The nanobody covered a mostly helical surface of Cmr5, a CRISPR-associated protein from Bacillota. This surface joined a stretch near the N-terminus, where charged and greasy side chains intermingled, to a short segment near the C-terminus. All structures and binding outcomes here were computed, and none was measured.

Target sequence: MNKNIINDEIEQAYTLLAKHEVAKGGIIKKTFRGQISSFGAAIVMGNLLAAIAYFSEKGGAAVERQRLMDIIYDIIRSRHTNEDMPPDLFSYANRKKKKGVSEESSCKEEILNAAIAVKLAMNLYKLEKEEDHAIS

Starting nanobody: QVQLQESGGGLVQPGGSLRLSCAASGLTGKVILASWYRQAPGKERELVATTTGSTGFTQYADSVKGRFTISRDNAKNTVSLQMNSLKPEDTAVYYCNLVRVSDLEAYYYWGQGTQVTVSS

Predicted complex (target, then binder):
């Protein structure tokens, strides 16, 4: 974990949360906050590729999770301007795993730094209560 | 010891302009967000405008878009809000807010506020 990298990535994350429509009108649904926290825990305690695959599933609430994976990958890609980058986060992590333990560990650190930056950036927005619970 | 000093508030007629300024002193480390908030009597404090520290990404409340412009001078550690075409509903105490991150924690710094009154 690199605090200077995370600090720079918080500004990017703040912007990307708006661009990917996770933050709408300065407000983020509570579900996104729970999802980024769960992803961070899964990365720390589990298998990297399995965590990404679960959060990249399609259908239902998976659209929300995929937006978070896209934001994380946009942050990582911004640090690799002179490289031929894979199309998504899973493909990137898979390529790093195939290159060996050192590359996989570096990739895990990149992903964790970005996820922490996204989580911290979400705290800079207002959290929305669920509409079916907040207003009648 | 961090201190934020707001200035530029006052009484202005509808359609007029004011420029608010917020000067920070004693602040170490990188400021990632600078914002203006406002609070009218009997209402919740609301976000007016935000800018990022180094990238210049800005966001505005719908009620002020096209009329207000946030800007930042990193060399002088100041944040400004240019307020044009002011309306009575813009009357509020305006607060400067700076956010710094250190050791994975966000630190929030608030000014004491400056009154803006729009009245004929």
């Amino acid at each position: 974990m690199n605090k200077n990298i995370i600090n720079d990535e918080i500004e990017q994350a703040y912007t990307l949360l708006a661009k990917h429509e996770v933050a709408k009108g300065g407000i983020i649904k509570k579900t996104f906050r729970g999802q980024i926290s769960s992803f961070g825990a899964a990365i720390v305690m589990g298998n990297l590729l399995a965590a990404i695959a679960y959060f990249s599933e399609k259908g239902g609430a998976a659209v929300e999770r995929q937006r978070l994976m896209d934001i994380i990958y946009d942050i990582i890609r911004s640090r690799h301007t002179n490289e031929d980058m894979p199309p998504d986060l899973f493909s990137y992590a898979n390529r790093k795993k195939k290159k060996g333990v050192s590359e996989e560990s570096s990739c895990k650190e990149e992903i964790l730094n970005a996820a922490i930056a996204v989580k911290l950036a979400m705290n800079l927005y207002k959290l929305e209560k669920e509409e079916d619970h907040a207003i009648s | 010891q961090v201190q934020l000093q707001e200035s530029g508030g006052g009484l202005v007629q509808p359609g007029g302009s004011l420029r608010l300024s917020c000067a920070a002193s004693g602040l170490t480390g990188k400021v990632i967000l600078a914002s203006w908030y406002r609070q009218a009597p009997g209402k919740e404090r609301e976000l007016v405008a935000t800018t990022t520290g180094s990238t210049g990404f800005t966001q505005y409340a719908d009620s002020v878009k096209g009329r207000f412009t946030i800007s930042r001078d990193n060399a002088k550690n100041t944040v400004s809000l240019q307020m044009n075409s002011l309306k009575p509903e813009d009357t509020a105490v305006y607060y400067c807010n700076l956010v710094r991150v250190s050791d994975l924690e966000a630190y929030y710094y608030w000014g004491q506020g400056t009154q803006v009154t729009v009245s004929s």

Numbering runs sequentially along each chain, without an antibody scheme. Below, residues from 30 to 108 belong to the nanobody and all others to the target. Each mutant was made from, and compared with, the parent sequence, meaning the best design up to that point.

## Mutant 1

Thr55→Ile and Phe57→Pro both lay in CDR2. Thr55 had only grazed the target's Glu11 and Thr15, while Phe57 had rested against Tyr14, Thr15 and Ala18. The pair was expected to hurt binding badly and was dropped. No reliable complex emerged, perhaps because proline removed a broad aromatic surface and constrained the backbone.

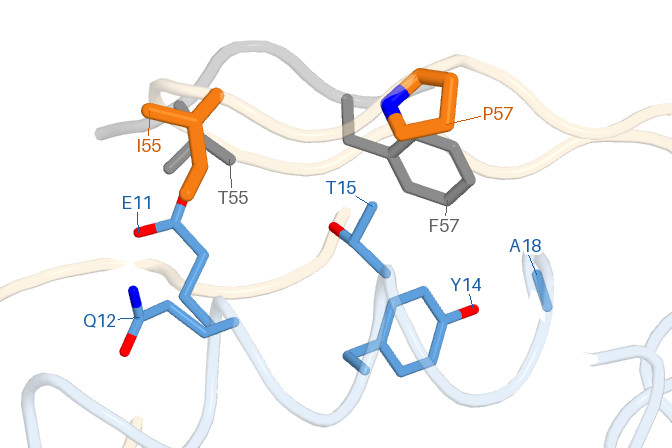
Phe57→Pro and Thr55→Ile near Glu11, Tyr14, Thr15 and Ala18, with old side chains gray, new ones orange and target residues blue. Throughout, dashed lines are the polar contacts of just the one model drawn; the text counts only contacts that most of the models share.

## Mutant 2

Leu33→Ile, Gly53→Glu and Tyr108→Trp touched all three CDRs. Leu33 had contacted Tyr14 and Leu124, the Gly53 backbone had hydrogen-bonded to Glu11, and Tyr108 had leaned on Leu124. Little change was expected, so the parent sequence stayed. Each new residue kept its predecessor's contacts. Elsewhere, hydrogen bonds to Thr15 and Asn7 appeared, possibly offsetting the lost salt bridge between Lys30 and Asp8.

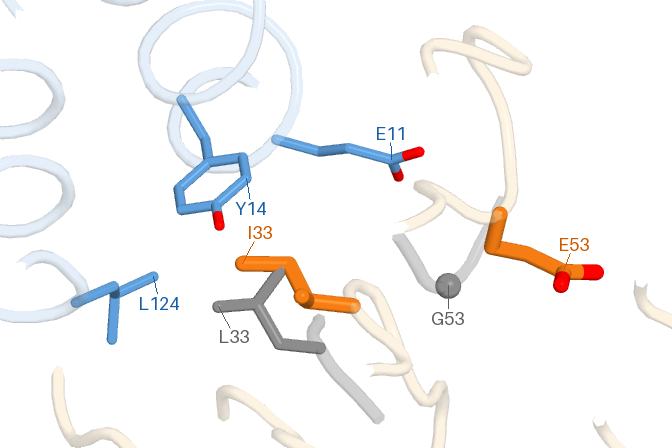
Leu33→Ile and Gly53→Glu beside the target's Glu11, Tyr14 and Leu124.

## Mutant 3

Ile32→Lys, Leu104→Ile and Tyr108→Arg replaced residues that had lain against Ile10 and Glu11, Met1 and Ile6, and Leu124, respectively. They were expected to hurt severely and were not kept. Without a trustworthy pose the cause was uncertain, but positive charges beside the hydrophobic Ile10 and Leu124 were plausible liabilities.

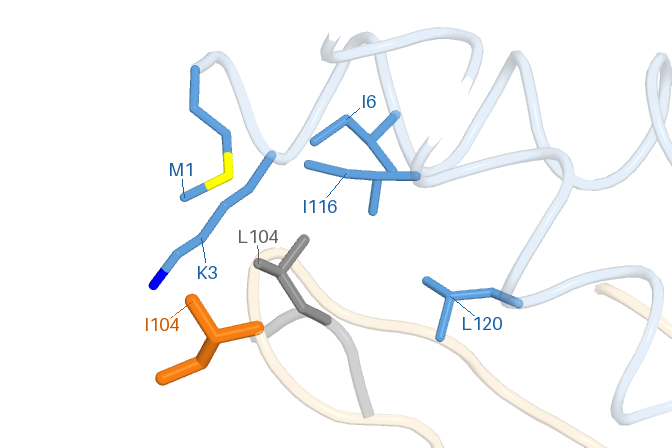
Leu104→Ile laid onto the parent's pose, near the target's Met1, Lys3, Ile6 and Leu120.

## Mutant 4

Lys30→Arg joined Leu33→Ile and Gly53→Val. Lys30 had formed salt bridges with Asp8 and Glu11, Leu33 had touched Tyr14 and Leu124, and Gly53 had bonded to Glu11. Predicted binding held about level, leaving the parent sequence in place. Arg30 paired only with Asp8, while Ile33 and Val53 preserved the old contacts. The Gln59–Tyr14 hydrogen bond and Asp103–Lys3 salt bridge disappeared, suggesting that neither was indispensable here.

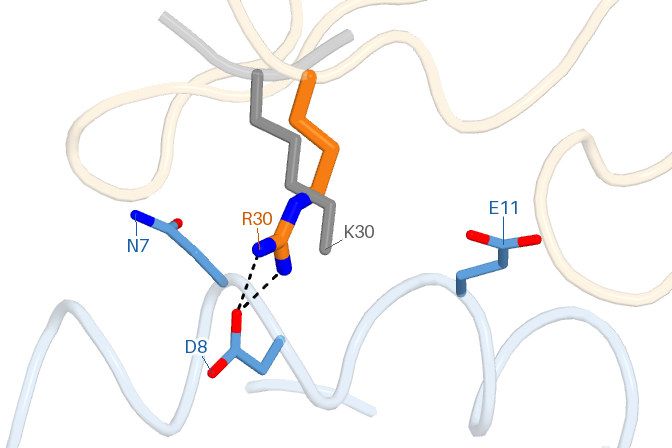
Lys30→Arg with the target's Asn7, Asp8 and Glu11.

## Mutant 5

Thr55→Ser trimmed a side chain that had scarcely reached Glu11 and Thr15, and Leu104→Ile reshaped the CDR3 contact with Met1 and Ile6. Together they were expected to help, and this became the parent sequence.

Ser55 hydrogen-bonded to Glu11 through both backbone and side chain. Ile104 settled against Lys3, Ile6 and Leu120, its backbone bonding to Asn7. These gains apparently outweighed losses that included the Gly53–Glu11 bond and the Asp103–Lys3 salt bridge. In hindsight, the charged replacements looked the likelier problem in mutant 3.

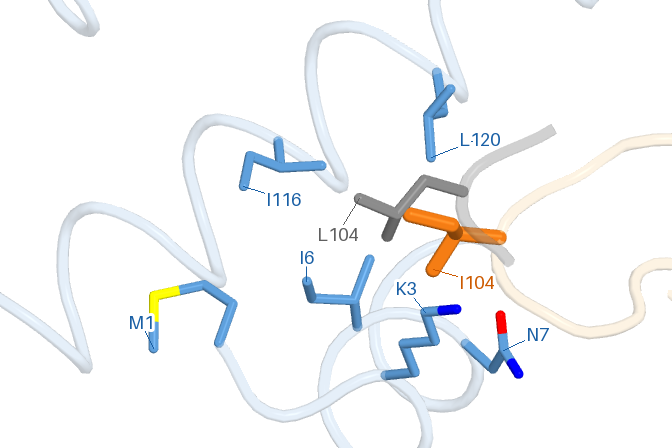
Leu104→Ile among the target's Lys3, Ile6, Asn7 and Leu120.

## Mutant 6

Leu33→Ile was combined with Val101→Phe. Leu33 had touched Tyr14 and Leu124, and Val101 had sat against Asn7 and Ile10. This mutant was expected to hurt greatly and was set aside, with no dependable pose. Since Ile33 had been tolerated earlier, suspicion fell on the phenyl ring, which may have been too bulky for valine's place.

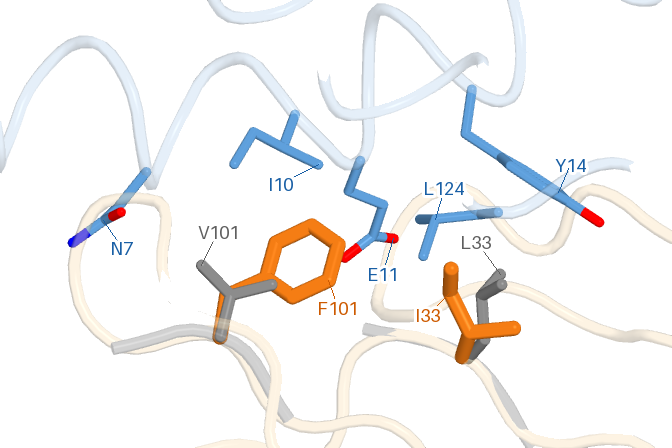
Val101→Phe and Leu33→Ile laid onto the parent's pose, near Asn7, Ile10, Tyr14 and Leu124.

## Mutant 7

Ala106→Leu, Tyr107→Asp and Tyr108→Phe altered consecutive CDR3 residues. Ala106 had just brushed Leu124, Tyr107 had had no consistent partner, and Tyr108 had rested on Leu124. The set was expected to help, and all three were carried forward.

Leu106 reached both Ile10 and Leu124, Phe108 stayed on Leu124, and Val99 regained contact there. Asp107 found no steady partner. Fuller burial of this hydrophobic patch was the likely benefit, although no replacement was tested alone.

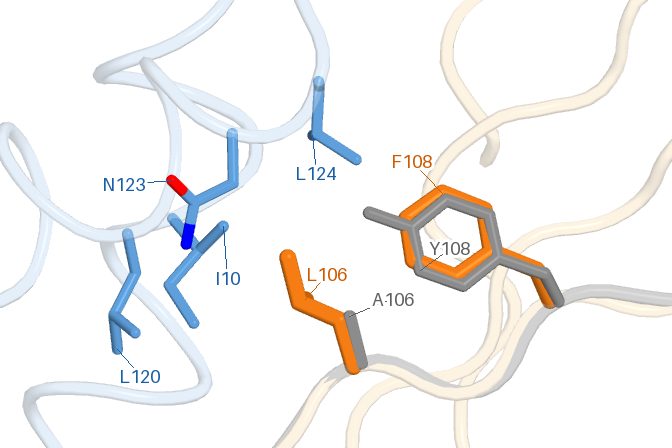
Ala106→Leu and Tyr108→Phe around the target's Ile10, Leu120, Asn123 and Leu124.

## Mutant 8

Leu33→Ile accompanied Val101→His and Ile104→Trp. Leu33 had met Tyr14 and Leu124, Val101 had met Asn7 and Ile10, and Ile104 had touched Lys3 and Ile6 while bonding to Asn7. The combination was expected to hurt and was discarded.

Ile33 kept its contacts, and His101 touched Ile6 and Ile10 and bonded to Asn7. Trp104 lay against Ile6 and Ile116 but lost Lys3 and the backbone bond, while Ser55 lost a bond to Glu11. The larger rings may have shifted the nanobody's seating.

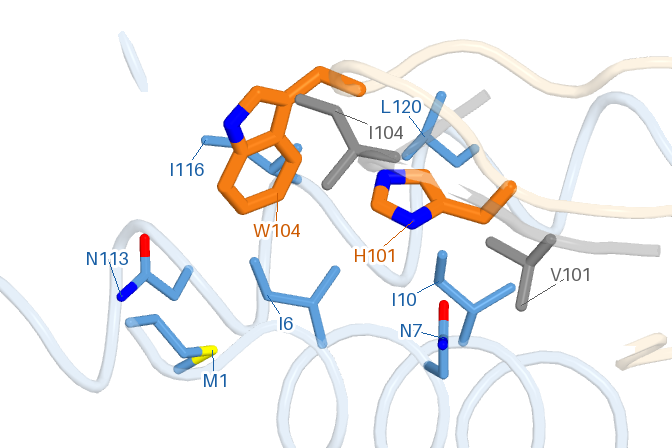
Ile104→Trp and Val101→His near the target's Ile6, Asn7, Ile10 and Ile116.

## Mutant 9

Ile32→Thr, Thr52→Ser and Phe108→Tyr each gave a more polar side chain. Ile32 had covered Ile10 and Glu11, Thr52 had covered Glu11 and Tyr14, and Phe108 had lain on Leu124. They were expected to hurt heavily, and none was retained.

Ser52 hydrogen-bonded to Glu11 and Tyr108 to the Asn123 backbone, but Thr32 left Ile10, Ser52 left Tyr14, and Ser55 lost a bond to Glu11. The new polar contacts apparently could not repay those losses.

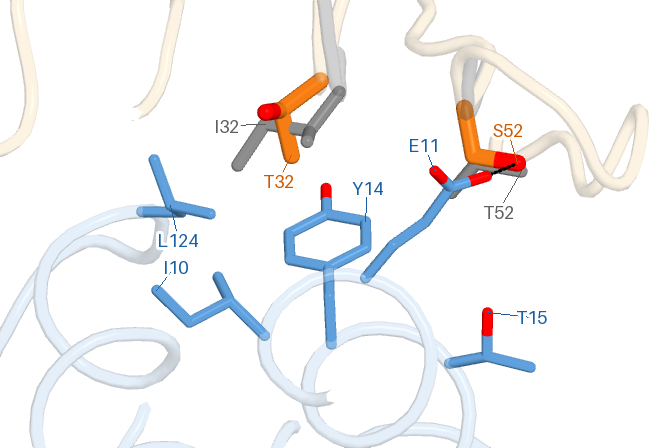
Thr52→Ser and Ile32→Thr facing the target's Ile10, Glu11 and Tyr14.

## Mutant 10

Ser54→His replaced a residue bonded to Glu11 through backbone and hydroxyl, and Val101→His replaced the contact with Asn7 and Ile10. The two histidines were expected to hurt, so the parent sequence stood.

His54 kept only the backbone bond. His101 again touched Ile6 and Ile10 and bonded to Asn7, while the unchanged Ile104 lost Lys3, Ile6 and Asn7. As in mutant 8, a ring at 101 may have displaced its CDR3 neighbour.

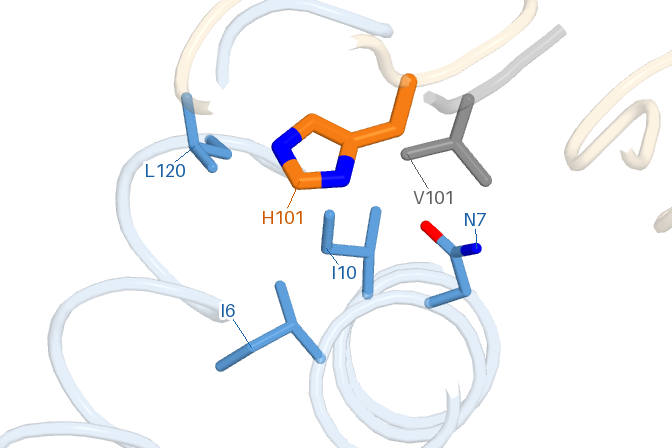
Val101→His beside the target's Ile6, Asn7, Ile10 and Leu120.

## Mutant 11

Gly53→Ala, Arg100→Thr and Asp107→Gln involved little direct contact. Gly53 had only skimmed Glu11, and the two CDR3 residues had had no lasting partners. The trio was expected to help and became the parent sequence. The new residues were equally detached, and Ile32 lost its contact with Glu11, so the contacts did not explain the gain. An effect on loop shape was possible.

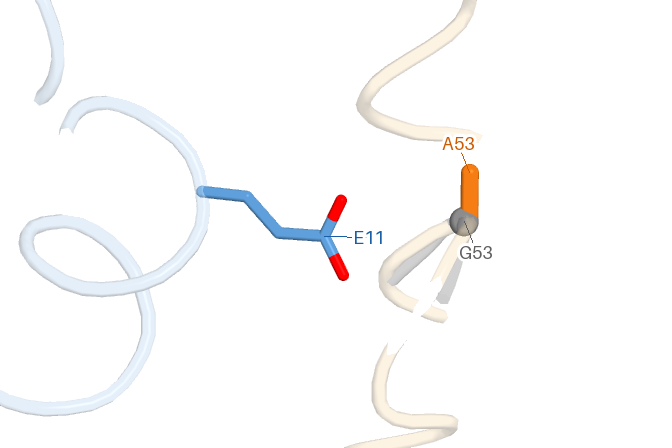
Gly53→Ala near the target's Glu11.

## Mutant 12

Phe57→Leu, Gln59→Val and Ile104→Phe came together. Phe57 had covered Thr15, Ala18 and Lys19, Gln59 had hydrogen-bonded to Tyr14 and Tyr125, and Ile104 had engaged Lys3, Ile6 and Asn7. Expected to hurt sharply, the mutant was rejected and yielded no credible complex. Valine could not make glutamine's side-chain bonds, but losing the ring at 57 or adding one at 104 could also have mattered.

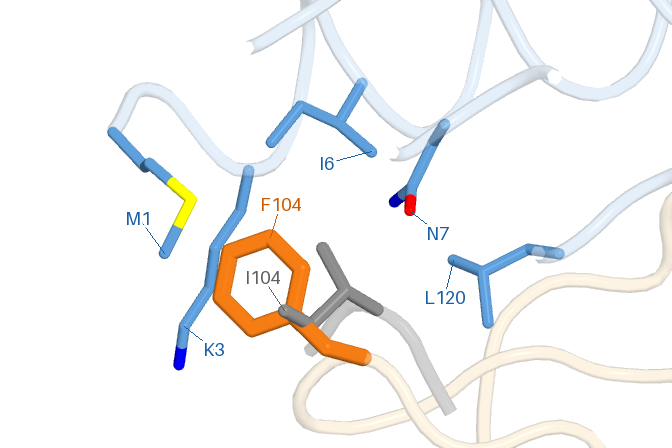
Ile104→Phe near the target's Lys3, Ile6, Asn7 and Leu120.

## Mutant 13

Lys30→Arg, Ser54→Lys and Ser102→Glu placed charged residues in each CDR. Lys30 had paired with Asp8, Ser54 had bonded to Glu11, and Ser102 had hardly touched Asn7. They were expected to make little difference and were not adopted.

Arg30 kept the salt bridge and bonded to the Asn7 backbone, Lys54 retained only its backbone bond to Glu11, and Glu102 stayed peripheral. The hydroxyl at 54 therefore seemed dispensable in this combination.

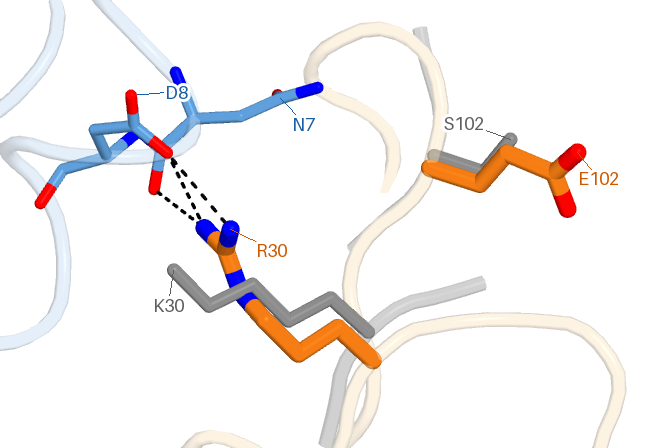
Lys30→Arg and Ser102→Glu with the target's Asn7 and Asp8.

## Mutant 14

Ile32→Tyr, Phe57→Lys and Leu106→Met changed the residues resting on Ile10, on Thr15, Ala18 and Lys19, and on Leu124, respectively. These were expected to hurt markedly and were abandoned. No convincing pose formed. Tyrosine may have crowded Ile10, and lysine would have put a positive charge near the target's Lys19.

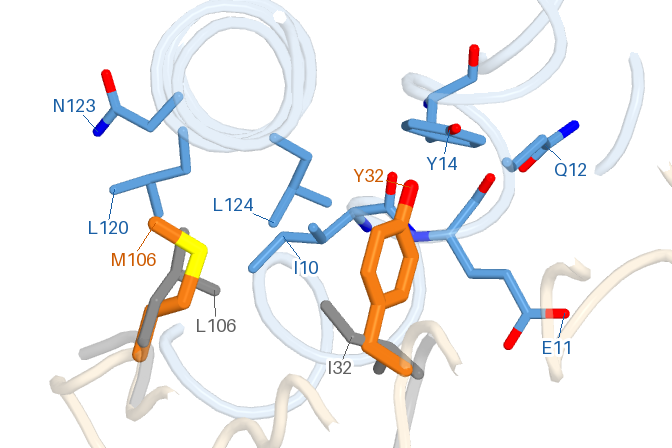
Leu106→Met and Ile32→Tyr laid onto the parent's pose, near Ile10, Glu11, Leu120 and Leu124.

## Mutant 15

Leu33→Gly, Gln59→Met and Val101→Tyr were tried together. Leu33 had spanned Tyr14 and Leu124, Gln59 had bonded to Tyr14 and Tyr125, and Val101 had touched Asn7 and Ile10. The set was expected to hurt badly and was dropped, its binding mode unresolved. A cavity at 33, a missing amide at 59 and another ring at 101 were all plausible causes.

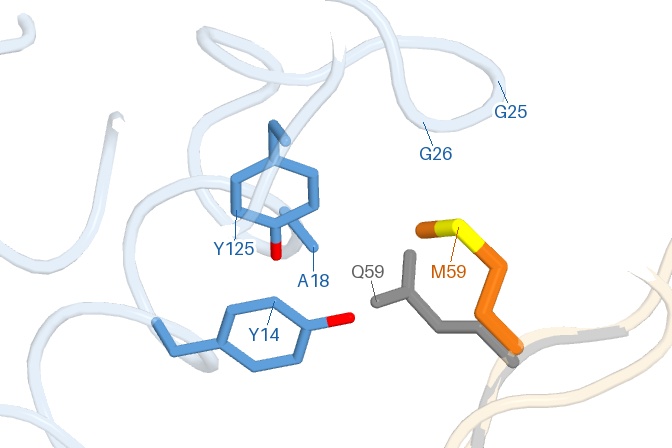
Gln59→Met laid onto the parent's pose, near the target's Tyr14, Ala18 and Tyr125.

## Mutant 16

Leu33→Ser altered the contact with Tyr14 and Leu124, and Ser55→Pro replaced a residue hydrogen-bonded to Glu11. Both were left behind, as the pair was expected to hurt severely. No reliable pose was available, but serine would have covered little hydrophobic surface, and proline lacked both a backbone NH and a hydroxyl to offer Glu11.

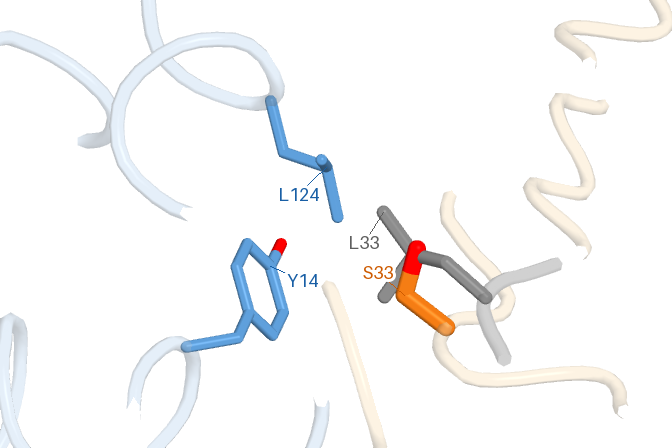
Leu33→Ser opposite the target's Tyr14 and Leu124.

## What the predictions favored

Mutant 11 was the best design overall, with a confidently modelled interface and far better predicted binding than the start. It carried Gly53→Ala, Thr55→Ser, Arg100→Thr, Leu104→Ile, Ala106→Leu, Tyr107→Gln and Tyr108→Phe.

Final nanobody: QVQLQESGGGLVQPGGSLRLSCAASGLTGKVILASWYRQAPGKERELVATTTASSGFTQYADSVKGRFTISRDNAKNTVSLQMNSLKPEDTAVYYCNLVTVSDIELQFYWGQGTQVTVSS

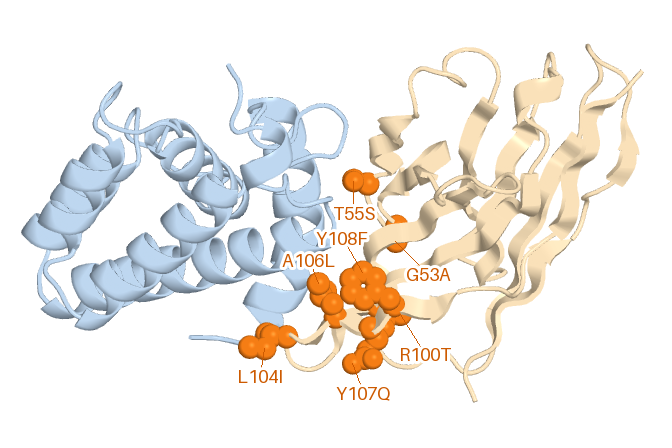
The whole final complex, with the target pale blue, the nanobody pale orange and side chains differing from the start as orange spheres.

The predictions favored hydrophobic cover for the target's Ile10, Tyr14 and Leu124, supplied by the nanobody's Ile32, Leu33, Val99, Val101, Leu106 and Phe108. Ile104 suited the patch around Ile6, and Phe57 the surface of Thr15, Ala18 and Lys19. Among polar partners, the target's Glu11 drew hydrogen bonds from the small hydroxyl residues Thr52, Ser54 and Ser55, while Tyr14 and Tyr125 bonded to Gln59. Either lysine or arginine at 30 served Asp8, and position 53 tolerated varied side chains.

Because replacements always came in groups, the cautions remained inferences. The predictions disfavored mutants with aromatic rings at 101 or 104, glycine or serine at 33, arginine at 108, proline at 55, or any of the tested replacements for Ile32, Phe57 and Gln59. They favored snug aliphatic side chains against the helices and small hydrogen-bond donors around Glu11.